Mutating a minibinder against a Synechococcus alpha/beta hydrolase

The target is an alpha/beta hydrolase from an unclassified Synechococcus, possibly just one domain of the protein. The site centers on an exposed strand, with a loop at its end and a helix alongside. All the structures and binding outcomes here are computer predictions, and none has been measured in the lab.

Target sequence: MTSQSSYVPSFLLAIAMSLTAAVGAQEAMSASVIDDRIDQFNLFTQCSRMDTVIEIQRSNSTSTQSVPTQDEVRRAVTSRLRSARLFDDVATSPILYVGISIVGAAYNVTVQFYKSLMDSYSGLTLLASSWDIRYTGTHGNHSSYIISDLGQALDLFIDEYLRVNEEDC

Starting minibinder, 83 residues: SGPFSPPFQRVLALVKKVFAAEGVEVVKVIGVRTVENDYIITMVVRDSDGRRFRIEIFVRMNPNDPNEILKLRVLSAEELPPQ

Backbone model:
Amino acid sequence: MTSQSSYVPSFLLAIAMSLTAAVGAQEAMSASVIDDRIDQFNLFTQCSRMDTVIEIQRSNSTSTQSVPTQDEVRRAVTSRLRSARLFDDVATSPILYVGISIVGAAYNVTVQFYKSLMDSYSGLTLLASSWDIRYTGTHGNHSSYIISDLGQALDLFIDEYLRVNEEDC
Amino acid sequence: SGPFSPPFQRVLALVKKVFAAEGVEVVKVIGVRTVENDYIITMVVRDSDGRRFRIEIFVRMNPNDPNEILKLRVLSAEELPPQ
């Protein structure tokens, strides 16, 4: 996907950039092309479907009323992935990780996208996180505040994932 | 490496060893809930006959020894359809 915001002026910008980038094209890419390559590194999978895994951590001091159940969290994730036609409960890669941590009145919601990445130093290919978002807040003894933030994080992820993979979705 | 927090990754490695000694493979982890050193793990396992189960287990870790499981208990098990 080209990152140029204007199709008519981008012809003139492309000419100017090619004249100033007479060195190898791979090393002289524009900032917008580099941003597109980073997005592809982070999120591109040819629109693969994904499974989800859920981790919920709380302290002993945390009110049980503030803690969403695993079923509530899994429903929030899988309903959104299914609506986007992205859910596959037998996928081993990619994986959408959802982590919720609750300490006293505070919480953190983390959504991390994992895909198989090759480490060039070791030669190993393993699941690694390539994209994440984190929200923090106070729950007011209502687990629904945590679920609401989770929903917003999931919607953002799905929007970005579909944008990056649109040609294959 | 991999999803889940590093403390849980260590617990999971130990749990996999315990189950492997009984001929049970941990196929995947669906989720985990943690309170201090107590873990409730939901996972799919496969026994030596190839039957798959969704199970929920409780694990209590020794707070002073990250390699010692103080308690492991199966809370529920549901056999899954054959693949």

The binder's first strand pairs with the target's, making backbone hydrogen bonds to Ile54, Ile56 and Arg58. Its N-terminal loop lies over the target's Val53, Glu55, Tyr97 and Tyr114. Each round mutates the working design, meaning the best one so far, and is judged against it.

Round 1 makes G31S in the binder's first strand, where glycine only grazes the target's Ile54 and Gln70. The mutant underperforms in silico. Serine rests against both residues and hydrogen bonds to Gln70, so the contacts alone don't explain the loss.

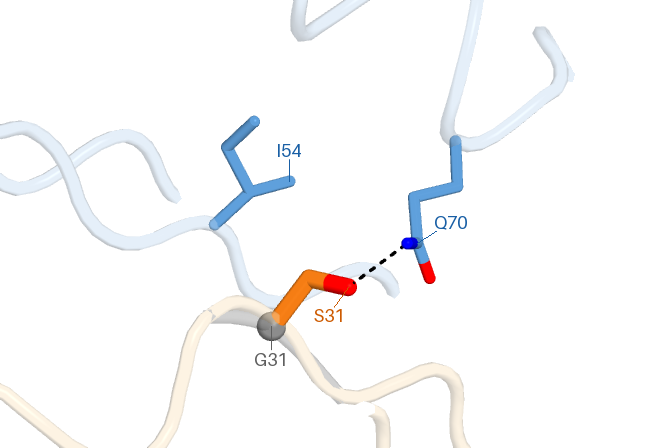
G31S near the target's Ile54 and Gln70, with the old side chain in gray, the new one in orange and target residues in blue. Throughout, dashed lines are the polar contacts of just the one model drawn; only those that persist from model to model count as bonds in the text.

Round 2 tries K71E in the binder's fourth strand, at a lysine with no lasting target contact. It outperforms the starting design by a wide margin in silico and becomes the working design. Glutamate makes no lasting contact either. The charge reversal may suit the binder's own fold or its longer-range electrostatics.

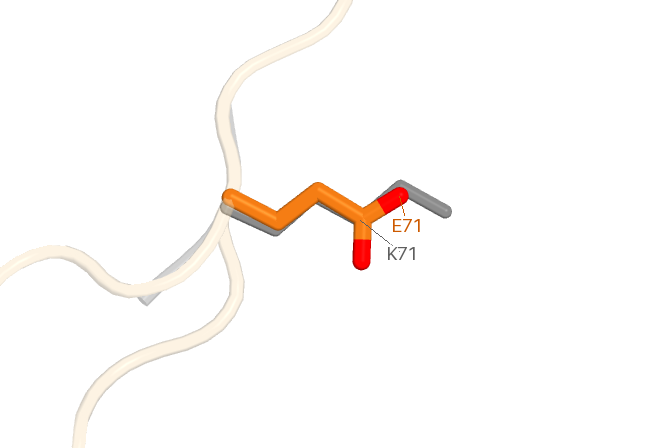
K71E, with no target residue close enough to draw.

In round 3, F4G removes the N-terminal loop's aromatic ring, which sits against the target's Val53 and Glu55. The result underperforms badly in silico, and no reliable bound structure emerges. Losing a hydrophobic anchor while making the backbone more flexible probably unsettles the loop.

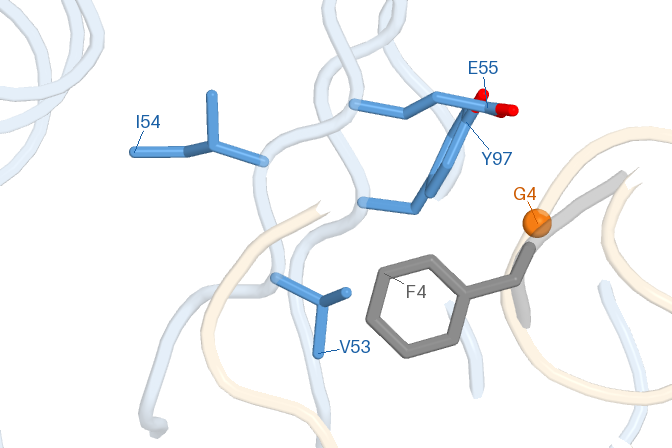
F4G beside the target's Val53, Ile54, Glu55 and Tyr97.

Round 4 is V32L. This binder valine pairs through its backbone with the target's Ile54 and Ile56, leans on Glu55 and makes a backbone hydrogen bond to Gln70. In silico, leucine heavily underperforms. The strand pairing survives, but the binder shifts and the Gln70 bond goes. Despite new contacts elsewhere, its Pro3, Phe4 and Ser5 each lose an interaction with the target's Val53 or Glu55. Leucine may be the wrong shape for this space.

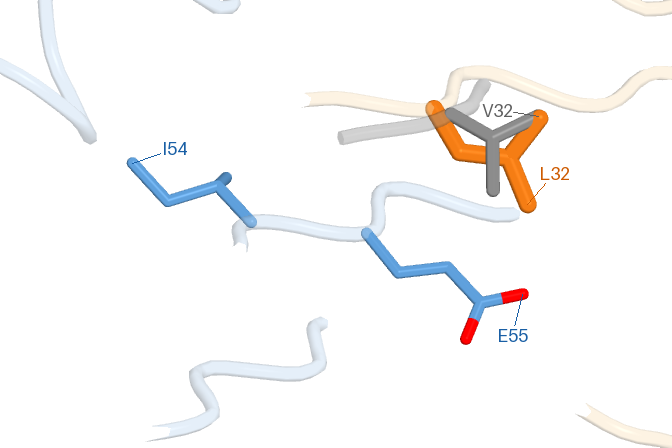
V32L with the target's Ile54 and Glu55, the old binder laid onto the new pose.

F4Y, in round 5, adds a hydroxyl to the binder ring that touches the target's Val53 and Glu55. This underperforms sharply in silico. Tyrosine keeps only the Val53 contact, and the binder's Arg33 lets go of the target's Gln70. The spot seems to suit a wholly nonpolar ring.

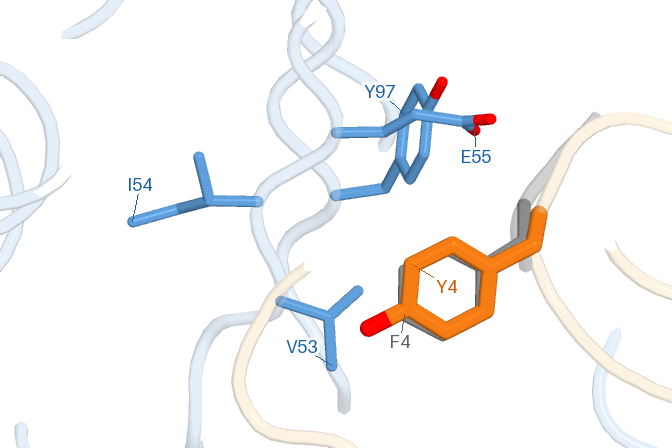
F4Y beside the target's Val53, Ile54, Glu55 and Tyr97.

Round 6 brings E36Y to the loop after the binder's first strand, where glutamate lies against the target's Asn60 and hydrogen bonds to its backbone. The design underperforms severely in silico and has no dependable pose. A bulky neutral ring probably cannot reproduce the carboxylate's bond.

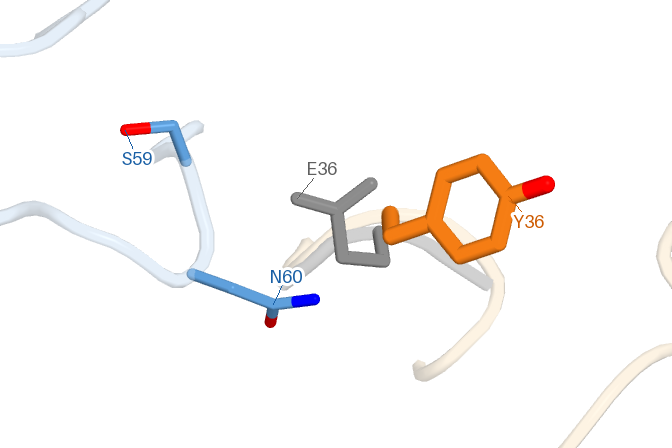
E36Y next to the target's Ser59 and Asn60.

Round 7 replaces the same Asn60-bonded glutamate through E36G. It underperforms the working design in silico. Glycine merely brushes the target's Arg58 and Asn60, which likely leaves this end of the interface less secure.

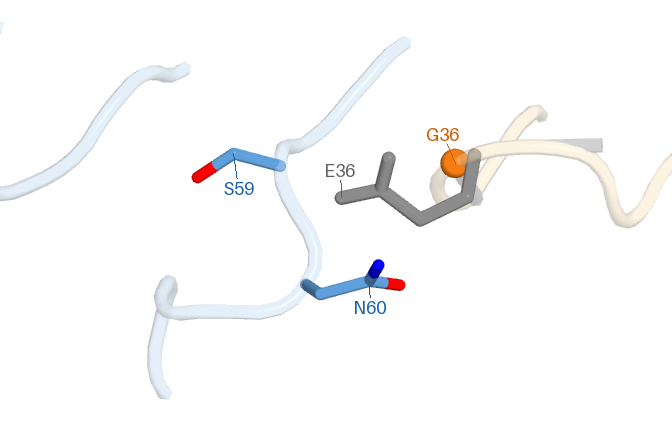
E36G next to the target's Ser59 and Asn60.

Round 8 makes S5P at a binder serine that hydrogen bonds to the target's Glu55 through both backbone and side chain. In silico the mutant underperforms by a long way, with no trustworthy placement on the target. Proline has neither a backbone NH nor a hydroxyl to offer a carboxylate, and its rigidity may also distort the loop.

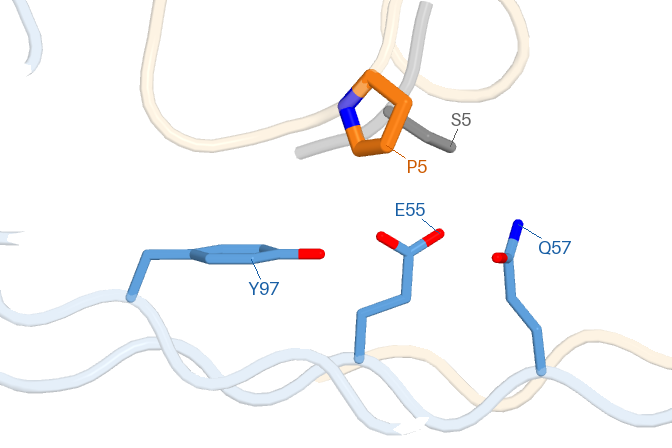
S5P near the target's Glu55, Gln57 and Tyr97.

In round 9 the mutation is I30G. The binder's isoleucine pairs with the backbone of the target's Ile54 and rests on Arg74 in the helix. Glycine underperforms it in silico. The pairing holds, and a backbone hydrogen bond to Arg74 replaces the packing. That trade may not repay the loss of a branched side chain that favors strands.

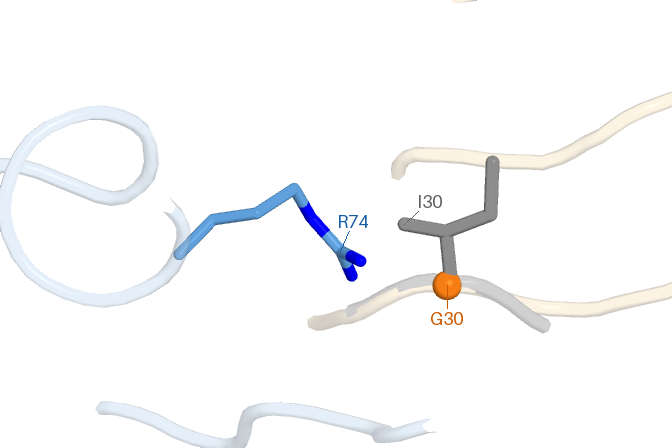
I30G beside the target's Arg74.

Round 10 tries E36Q, swapping the binder carboxylate that bonds to the backbone of the target's Asn60 for an amide. The design strongly underperforms in silico. Glutamine still touches and hydrogen bonds to Asn60, but no longer to its backbone. The charge, or that particular bond, appears to matter more than size.

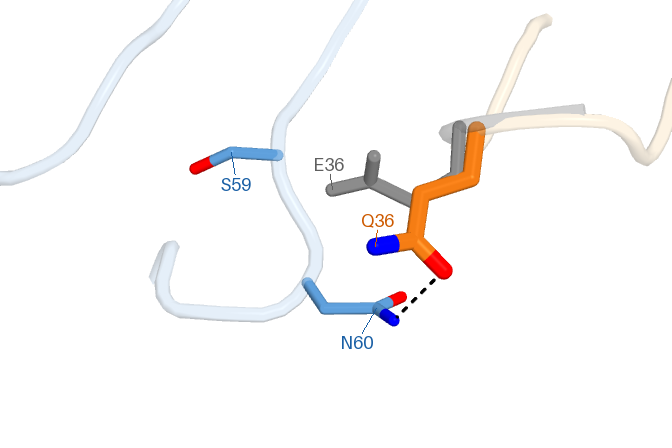
E36Q next to the target's Ser59 and Asn60.

Round 11, E36S, puts a short polar residue in place of that glutamate on the target's Asn60. Serine underperforms in silico. Like glycine, it only skims Arg58 and Asn60, probably lacking the reach for the bond. The contacts don't reveal why both small residues cost less than glutamine.

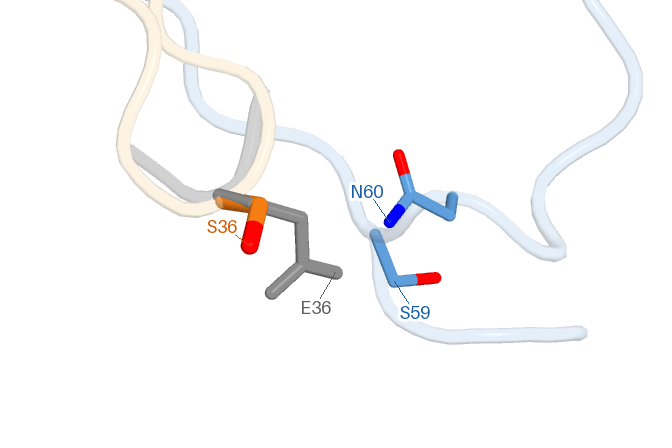
E36S next to the target's Ser59 and Asn60.

V32A in round 12 trims the binder valine that meets the target's Ile54, Glu55, Ile56 and Gln70. It underperforms by a large margin in silico. Alanine keeps the strand pairing but loses Glu55 and Gln70. The binder's Arg33 also leaves the target's Ile56, though its Phe4 and Phe8 gain contacts. Taken with leucine, this suggests that valine's size and branching seat the strand.

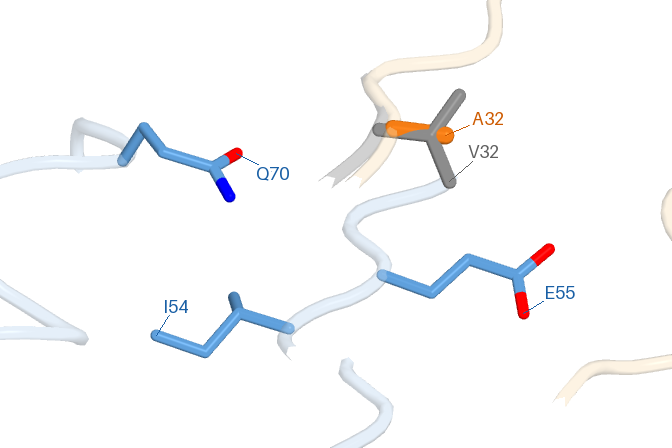
V32A among the target's Ile54, Glu55 and Gln70.

Round 13 makes N37D at a binder loop residue with no persistent target contact. In silico it performs about level with the working design and is not kept. Aspartate also stays clear of the target, which may be why its charge matters little.

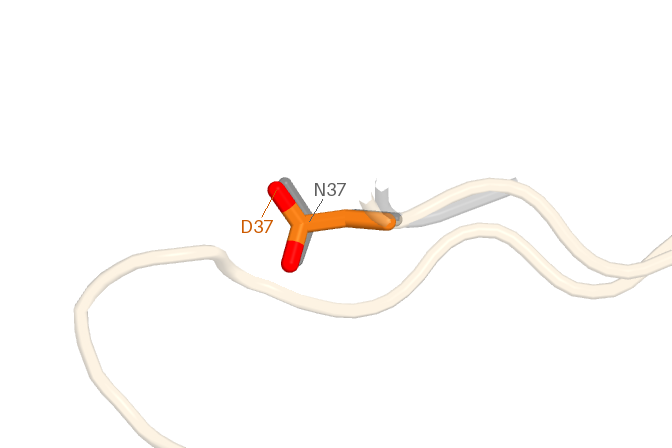
N37D, with no target residue close enough to draw.

Round 14 is K28S, in the binder's first strand. The lysine forms a salt bridge with the target's Asp51 and a hydrogen bond to the backbone of Asp89. The mutant underperforms in silico. Serine keeps neither, suggesting that this acidic patch calls for a long, positive side chain.

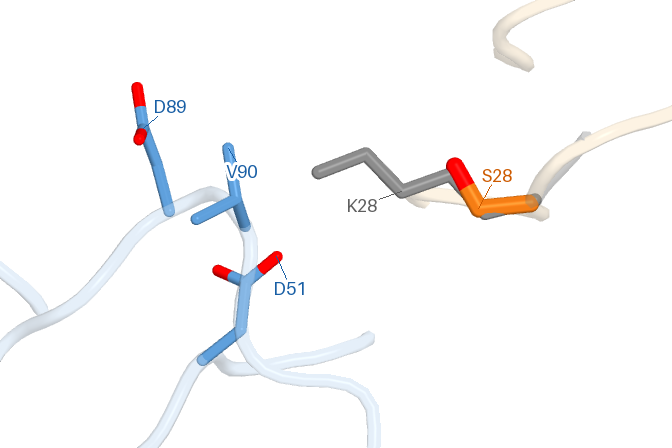
K28S near the target's Asp51, Asp89 and Val90.

With F4Q, round 15 exchanges the binder ring on the target's Val53 and Glu55 for a polar amide. Glutamine greatly underperforms in silico and yields no convincing pose. As with glycine and tyrosine, the likely lesson is that this patch needs a large, nonpolar partner.

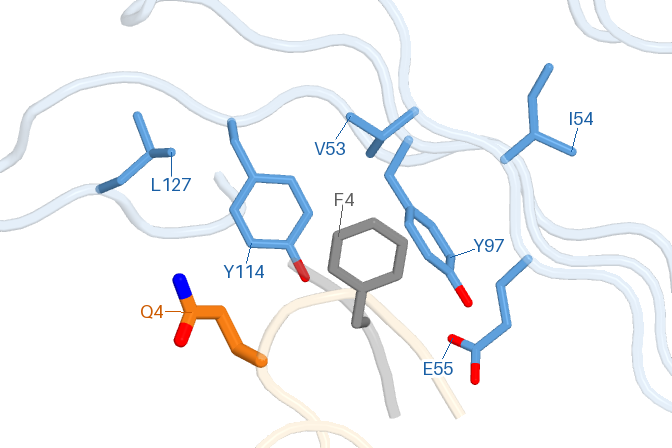
F4Q laid onto the earlier design's pose, with the target's Val53, Ile54, Glu55, Tyr97, Tyr114 and Leu127.

Round 16 tries R33D at a first-strand binder arginine that lies against the target's Ile56 and Gln70. It outperforms the working design in silico and takes its place, with K71E retained. Aspartate gives up Ile56 but touches Gln70 and hydrogen bonds to it, while the binder's Phe4 picks up the target's Tyr97. A short carboxylate may be well placed to accept a bond from the glutamine amide.

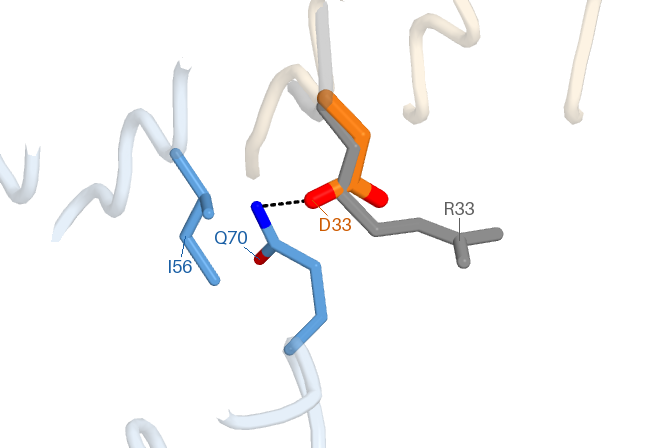
R33D beside the target's Ile56 and Gln70.

In round 17, P7R changes a proline in the binder's first helix that has no regular target contact. Performance in silico is essentially unchanged, so proline stays. Arginine finds no regular partner either, consistent with a position outside the interface.

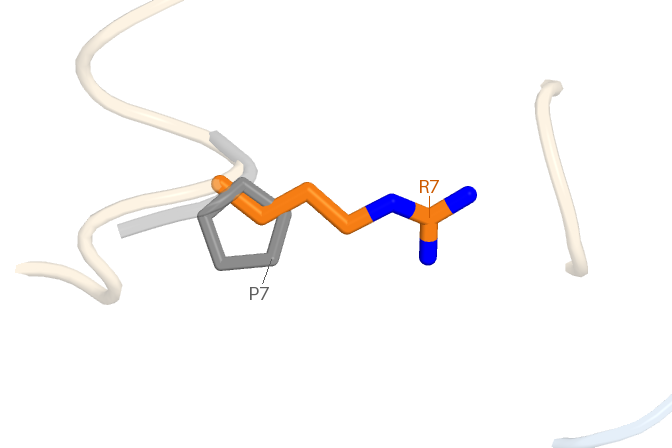
P7R, with no target residue close enough to draw.

Round 18 revisits G31S, with the binder's glycine now lightly touching the target's Ile54, Gln70 and Arg74. It roughly matches the working design in silico and is not adopted. Serine makes the same faint contacts, without the Gln70 bond seen in round 1. Its effect seems to depend on the rest of the binder, though it helps in neither setting.

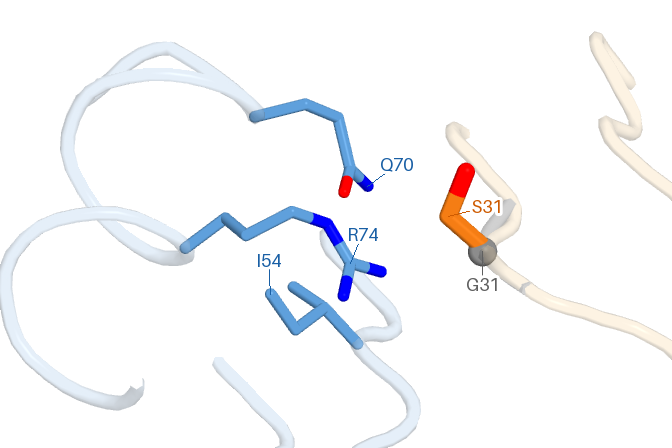
G31S near the target's Ile54, Gln70 and Arg74.

The best design carries K71E and R33D, and it far outperforms the start in silico, with a confidently predicted interface.

Final sequence: SGPFSPPFQRVLALVKKVFAAEGVEVVKVIGVDTVENDYIITMVVRDSDGRRFRIEIFVRMNPNDPNEILELRVLSAEELPPQ

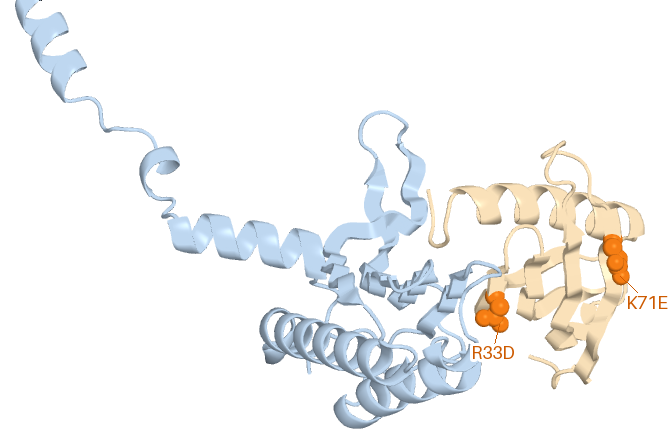
The final complex, with the target in pale blue, the binder in pale orange and the side chains that differ from the start as orange spheres.

For this target, the predictions favor a binder strand whose positions 30, 32 and 34 pair with the target's Ile54, Ile56 and Arg58, with branched side chains at Ile30 and Val32. Along that stretch they favor a long positive residue at 28 for the target's Asp51, a short acid at 33 for Gln70, and glutamate at 36 for the backbone of Asn60. In the binder's N-terminal loop, they favor phenylalanine at 4 over the target's Val53 and Tyr97, and serine at 5 donating hydrogen bonds to Glu55. Away from the interface, glutamate is preferred to lysine at binder position 71.

The changes predicted to weaken binding, and so worth avoiding, include shrinking the binder's Lys28 or Ile30, resizing Val32, neutralizing Glu36, removing Phe4 or making it more polar, and putting proline at 5.